Biochemist: An asparagine on the short link between a strand and a helix marks this site on coenzyme PQQ synthesis protein D (PqqD) from Paenibacillus.

The target sequence is: MNANTLLSKVNVINEDLGEESLVLDQNNEMFFLNQTAKYLWEHCNGRTVSEVAGLLYDQCLDKDGLELSDIITDCLGAFEELEQRGFVKIRK

The starting nanobody is: EVQLVESGGGLVQPGRSLTLSCAASGFISRLDYLGWYRQAPGKQRELVAAIDLLGITYADSVKGRFTISRDNAKNSIYLQMNSLRPEDTALYYCAAIRLIDGLAYWGQGTQVTVSS

Structure prediction before any mutation:
């Protein structure tokens, strides 16, 4: 997975619990997503990792000392985890 | 593994200020949700303030008096507590909520006592 990887959102049963969201994976196992993970999952469909990272960066509370490249790096790790858990797919 | 260590608690008079610090060891992503919670005797633990990339949240009871901040370089968060009141007396916990798996990591807490 790299910054140009195109993503698809996997629709899963989910419920907002305030500070985190509850989701069910394909095996009916429950996981919790924090606010940022929920944002990435909701906005990834039809977008590259760098495009979603750009959306997240635009939403950042405070950009002082924060580069888009830092957010892309963090998003790569996050999307690898989401894809491994079956919440996101790579479009080839 | 993440470990969180709070500091800065103490006994203070009403109207005074304290700054709480929380240092994290181990990896904390900028995508993680970090916050301060408190628990007074006989009460449930409640959110005081939280911060992530997307925003800051404050409990209504502390708005305008408390300020959360984050230093990503030091892997730390802070709680500036001004105009302290006796009802702010509690054990204050730092918490981190990881991106996935939902595990919250908690510190052991630091006591804040506001009394004449």
């Amino acid at each position: 997975m790299n910054a140009n990887t195109l993503l698809s959102k996997v629709n899963v049963i989910n419920e907002d619990l305030g500070e985190e969201s509850l989701v069910l994976d394909q095996n009916n196992e429950m996981f919790f997503l924090n606010q940022t993970a929920k944002y990435l999952w909701e906005h990834c469909n039809g977008r590259t990792v760098s495009e979603v990272a750009g959306l997240l960066y635009d939403q950042c509370l405070d950009k002082d000392g924060l580069e888009l490249s830092d957010i892309i790096t963090d998003c790569l790790g996050a999307f690898e985890e989401l894809e491994q858990r079956g919440f996101v797919k790579i479009r080839k | 593994e993440v470990q969180l260590v709070e500091s800065g608690g103490g006994l203070v008079q009403p109207g005074r200020s304290l700054t709480l610090s929380c240092a994290a060891s181990g990896f904390i992503s900028r995508l993680d949700y970090l916050g301060w919670y408190r628990q007074a005797p006989g009460k449930q633990r409640e959110l005081v303030a939280a911060i992530d990339l997307l925003g800051i949240t404050y409990a209504d009871s502390v708005k305008g008096r408390f300020t959360i901040s984050r230093d990503n370089a030091k892997n730390s968060i802070y709680l500036q507590m001004n105009s302290l009141r006796p009802e702010d007396t509690a054990l204050y916990y730092c918490a981190a909520i990881r991106l996935i798996d939902g595990l919250a990591y908690w510190g052991q807490g630091t006591q804040v006592t506001v009394s004449s």

How do they meet?

Structural biologist: Structures and binding changes alike are computed here, not measured. Numbering runs sequentially along each chain, with no antibody scheme. That asparagine, target N34, hydrogen-bonds to the backbones of the binder's CDR1 and CDR3 loops, while CDR2 lies against target L56, C60 and L61.

Biochemist: What's the predicted effect of R30Y/L31P on binding?

Structural biologist: Negative, so the start remains our reference. In CDR1, R30 forms a salt bridge with target D74, and L31 rests against target T36 and D74. Proline may distort the loop, but the mutant cannot be placed reliably, and neither substitution can be blamed alone.

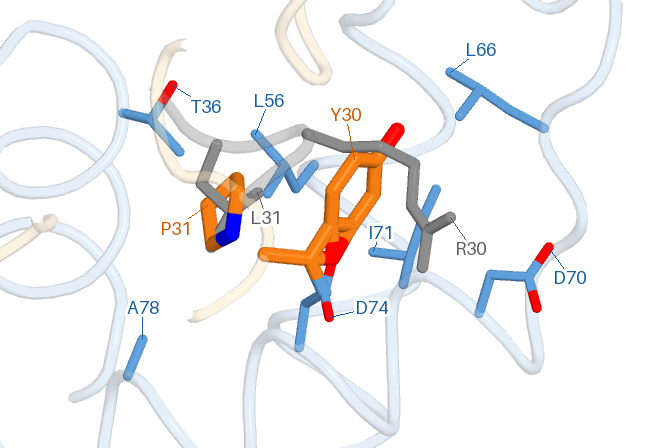
R30Y/L31P near target T36, D70 and D74, with old side chains gray, new ones orange and target residues blue. Throughout, dashed lines are the polar contacts of just the one model drawn; the discussion ignores those that don't recur across predictions.

Biochemist: How does Y33L/L99A fare against the reference?

Structural biologist: It fares far better in the prediction and becomes the reference. In CDR1, position 33 gives up contact with target E19. In CDR3, alanine loses leucine's packing against target T36, A37 and A78 but keeps the backbone hydrogen bond to N34. Less bulk may let the loops settle better, though either substitution could be responsible.

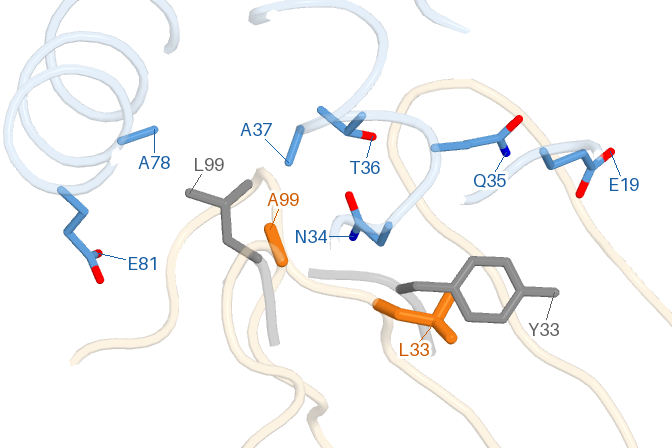
Y33L/L99A with target E19, N34, T36, A37 and A78.

Biochemist: Assess whether D32Y/D52N/G55S damages binding.

Structural biologist: It doesn't; predicted binding improves, and all three carry forward. In CDR2, N52 retains the hydrogen bond to target Q35 and S55 adds another, while CDR1 position 32 only grazes target N34 before and after. The added bond could help, as could shedding negative charge near an acidic target.

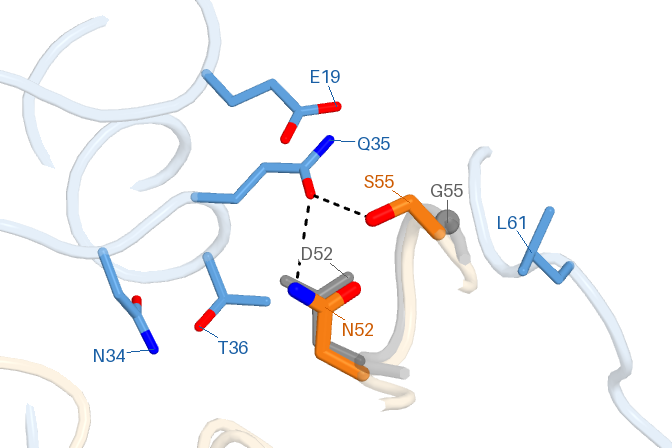
D52N/G55S with target N34, Q35 and T36.

Biochemist: What does R30K do to predicted binding?

Structural biologist: The effect is neutral, so arginine stays. Lysine loses the salt bridges to target D70 and D74, but keeps the backbone hydrogen bond to D74 and reaches L66. Those bridges seem dispensable.

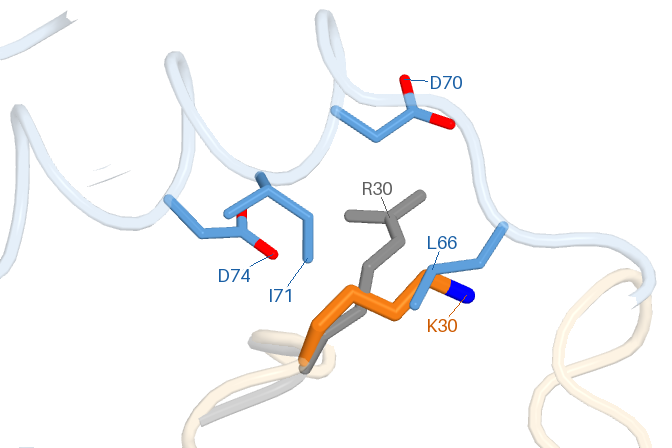
R30K with target L66, D70, I71 and D74.

Biochemist: How does L53R compare?

Structural biologist: It is predicted to fare far worse. This CDR2 leucine nestles against target L56, C60 and I71, with its backbone bonded to L61. The mutant has no dependable modelled arrangement, but a long, charged side chain probably suits that hydrophobic patch poorly.

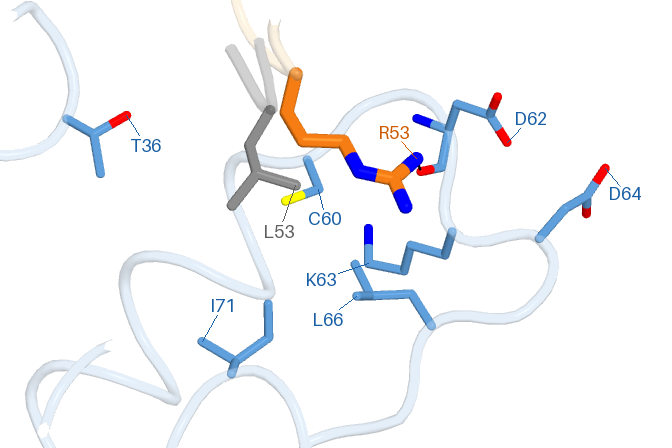
L53R with target C60, L66 and I71.

Biochemist: Does L33T damage binding?

Structural biologist: It doesn't; modelled binding improves, making this the reference. Leucine only brushes target N34, whereas threonine hydrogen-bonds to it. Binder R98 also gains a salt bridge to target E81. A small hydroxyl-bearing side chain seems a better partner for the polar asparagine.

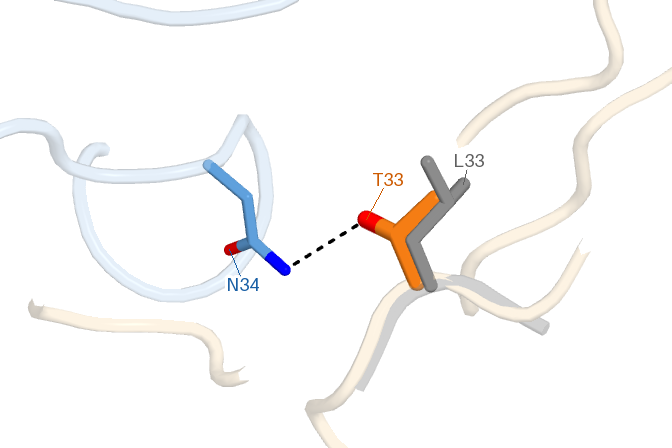
L33T with target N34.

Biochemist: What's the expected effect of S29K/L53A?

Structural biologist: Strongly negative. In CDR1, K29 leans on target D74, which loses its salt bridge to binder R30. A53 keeps the backbone bond to target L61 but no longer reaches L56 or C60. Uncovering that patch is a plausible cause, though S29K may contribute.

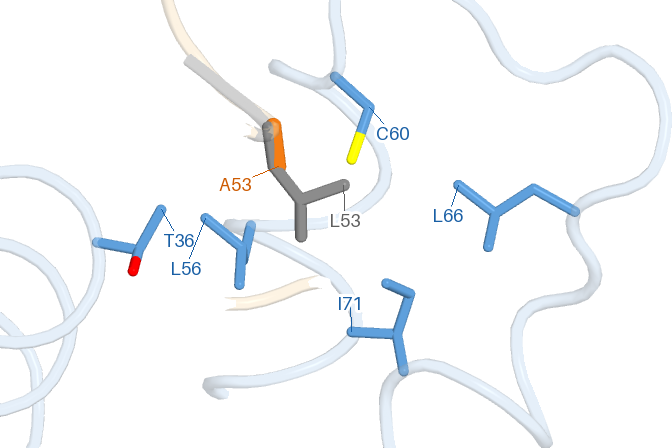
L53A with target L56, C60 and I71.

Biochemist: How does R30F/L53S/T57H fare?

Structural biologist: Far worse, by prediction. F30 trades salt bridges for contact with target C60, L66 and I71. In CDR2, S53 loses the packing against target L56 and C60, and H57 loses threonine's hydrogen bond to target E19. The phenylalanine apparently cannot make up for these combined losses.

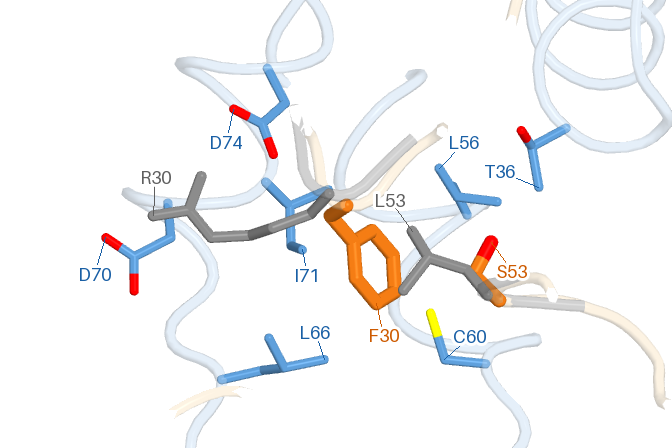
R30F/L53S with target L56, C60, L66 and I71.

Biochemist: Assess whether R30I harms binding.

Structural biologist: It doesn't; predicted binding is stable, and the reference stands. Isoleucine lies against target L66 and D74, giving up the salt bridges while preserving the backbone bond to D74. Positive charge appears optional here.

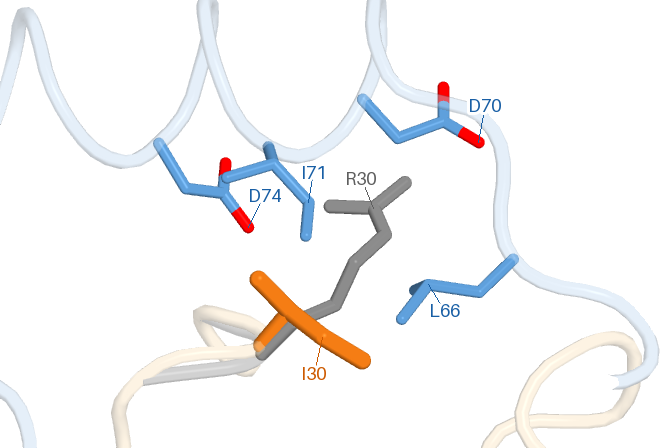
R30I with target L66, D70 and D74.

Biochemist: And the effect of F27I/L31K/A99V?

Structural biologist: Strongly negative, as computed. In CDR1, position 27 loses a glancing contact with target D74, and K31 leaves target T36 and C75 for A78. V99 adds packing against target A37 and A78, while binder T33 loses its bond to target N34. Charge at 31 or bulk at 99 may unsettle the fit.

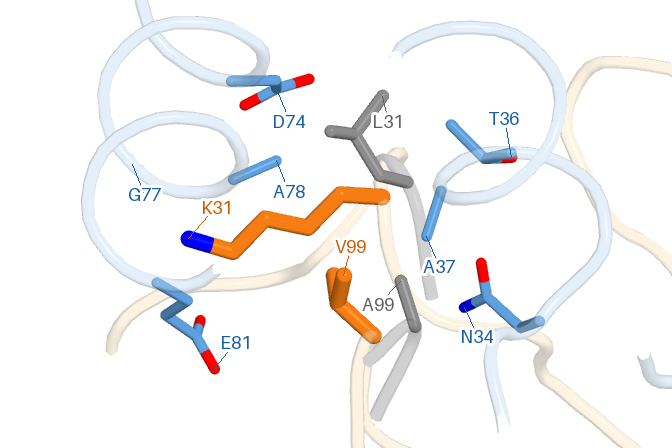
L31K/A99V with target N34, T36, A37, D74 and A78.

Biochemist: How does Y32Q compare with the reference?

Structural biologist: It is expected to fare worse. Both residues merely skim target N34, so the local contacts don't explain it. Binder T57 loses its hold on target E19, which may indicate an indirect effect.

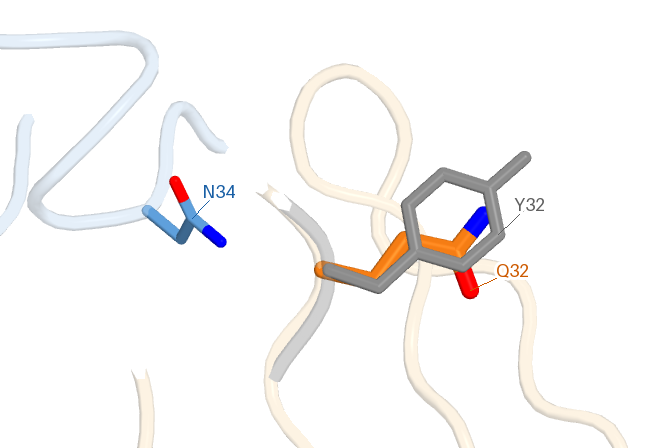
Y32Q with target N34.

Biochemist: Is T33S/R98K/A99K damaging?

Structural biologist: It is; predicted binding suffers. S33 lacks threonine's hydrogen bond to target N34. In CDR3, K98 gains a backbone bond to that asparagine, and the salt bridge with target E81 passes from position 98 to K99, which also meets target A78. The lost bond or crowding at 99 could outweigh the gains.

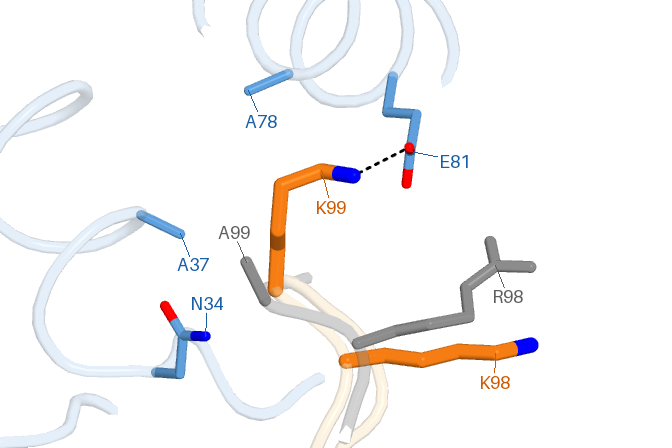
R98K/A99K with target N34, A78 and E81.

Biochemist: What's the predicted effect of S55M?

Structural biologist: Neutral, so serine stays. Methionine replaces the hydrogen bond to target Q35 with packing against the same residue, apparently an even trade.

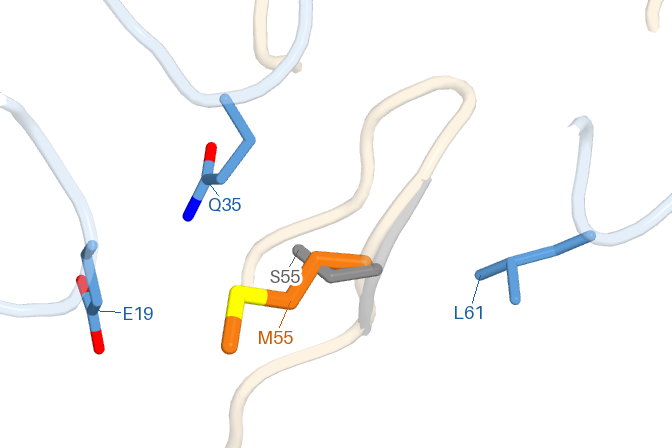
S55M with target E19, Q35 and L61.

Biochemist: How does the I56A/I100V/D101G mutant fare?

Structural biologist: About equally in the prediction, leaving the reference unchanged. In CDR2, A56 largely lets go of target L61. In CDR3, V100 loses target A78 but still covers L33, E81 and L82, while G101 swaps a salt bridge with target R85 for a backbone bond to F32. The losses may be minor or offset by that bond.

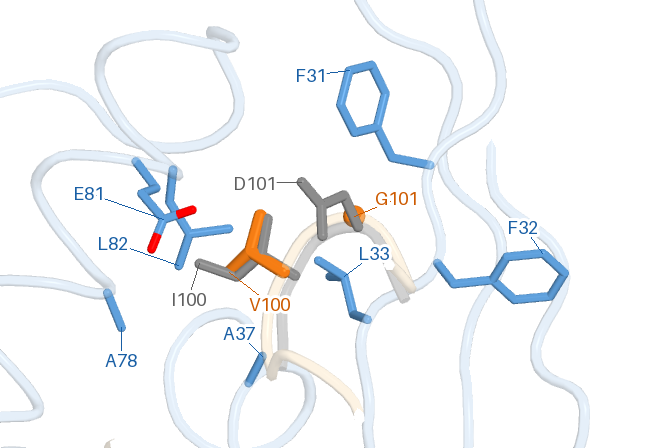
I100V/D101G with target F32, L33, E81 and L82.

Biochemist: Assess whether L31K/L53W damages binding.

Structural biologist: It does; predicted binding suffers greatly. In the reference, binder L31 contacts target T36, D74 and C75, and binder L53 contacts target L56 and C60. The mutant's placement is too uncertain to read, so a buried charge or an oversized ring is only a possible explanation.

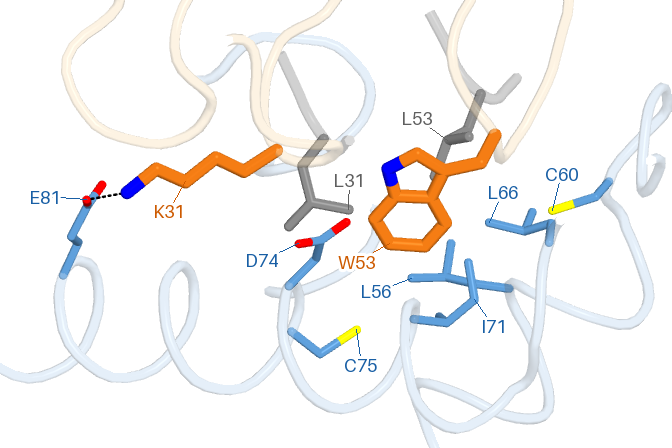
L31K/L53W with target L56, C60, D74 and C75.

Biochemist: What's the effect of R30S?

Structural biologist: Neutral for computed binding, so arginine is retained. Serine forgoes the salt bridges to target D70 and D74, but hydrogen-bonds to D74 through both side chain and backbone. As with lysine and isoleucine, the backbone bond persists and may matter more than the side chain.

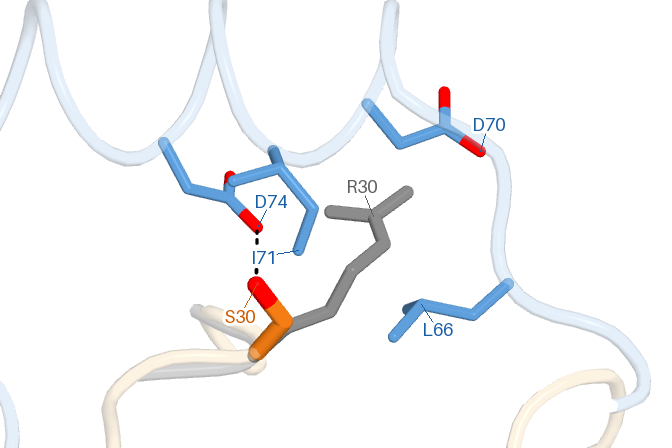
R30S with target D70 and D74.

Biochemist: Which design comes out best overall?

Structural biologist: The one carrying D32Y/Y33T/D52N/G55S/L99A. It is predicted to bind far better than the start, with a confidently modelled interface.

Its sequence is: EVQLVESGGGLVQPGRSLTLSCAASGFISRLYTLGWYRQAPGKQRELVAAINLLSITYADSVKGRFTISRDNAKNSIYLQMNSLRPEDTALYYCAAIRAIDGLAYWGQGTQVTVSS

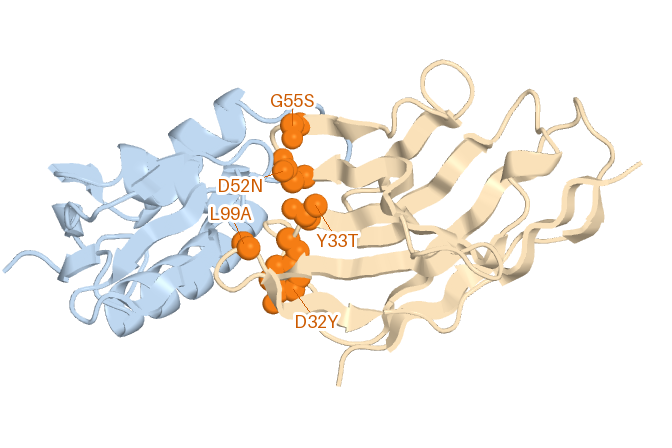
The whole final complex, with the target pale blue, the binder pale orange and side chains that differ from the start as orange spheres.

Biochemist: So what does this target want from a binder?

Structural biologist: The predictions favor leucine at binder position 53, against target L56 and C60, flanked by L54 against target Y39. They also favor leucine at binder 31, against target T36 and C75, although it is only ever replaced alongside other residues.

Around target N34, they favor a hydrogen-bonding threonine at binder 33 and, less certainly, a small alanine at 99 that bonds through its backbone. Tyrosine is preferred to glutamine at 32, for unclear reasons. Binder N52 and S55 supply polar partners for target Q35, though methionine also serves at 55. A branched hydrophobic residue at binder 100 covers target L33 and L82.

Binder position 30 is permissive, accepting arginine, lysine, isoleucine or serine. The clearest thing to avoid is arginine at 53. Mutants with several substitutions also argue against tiny or very bulky residues there, proline or lysine at 31, and larger side chains at 99, where extra contacts come with poorer predicted binding.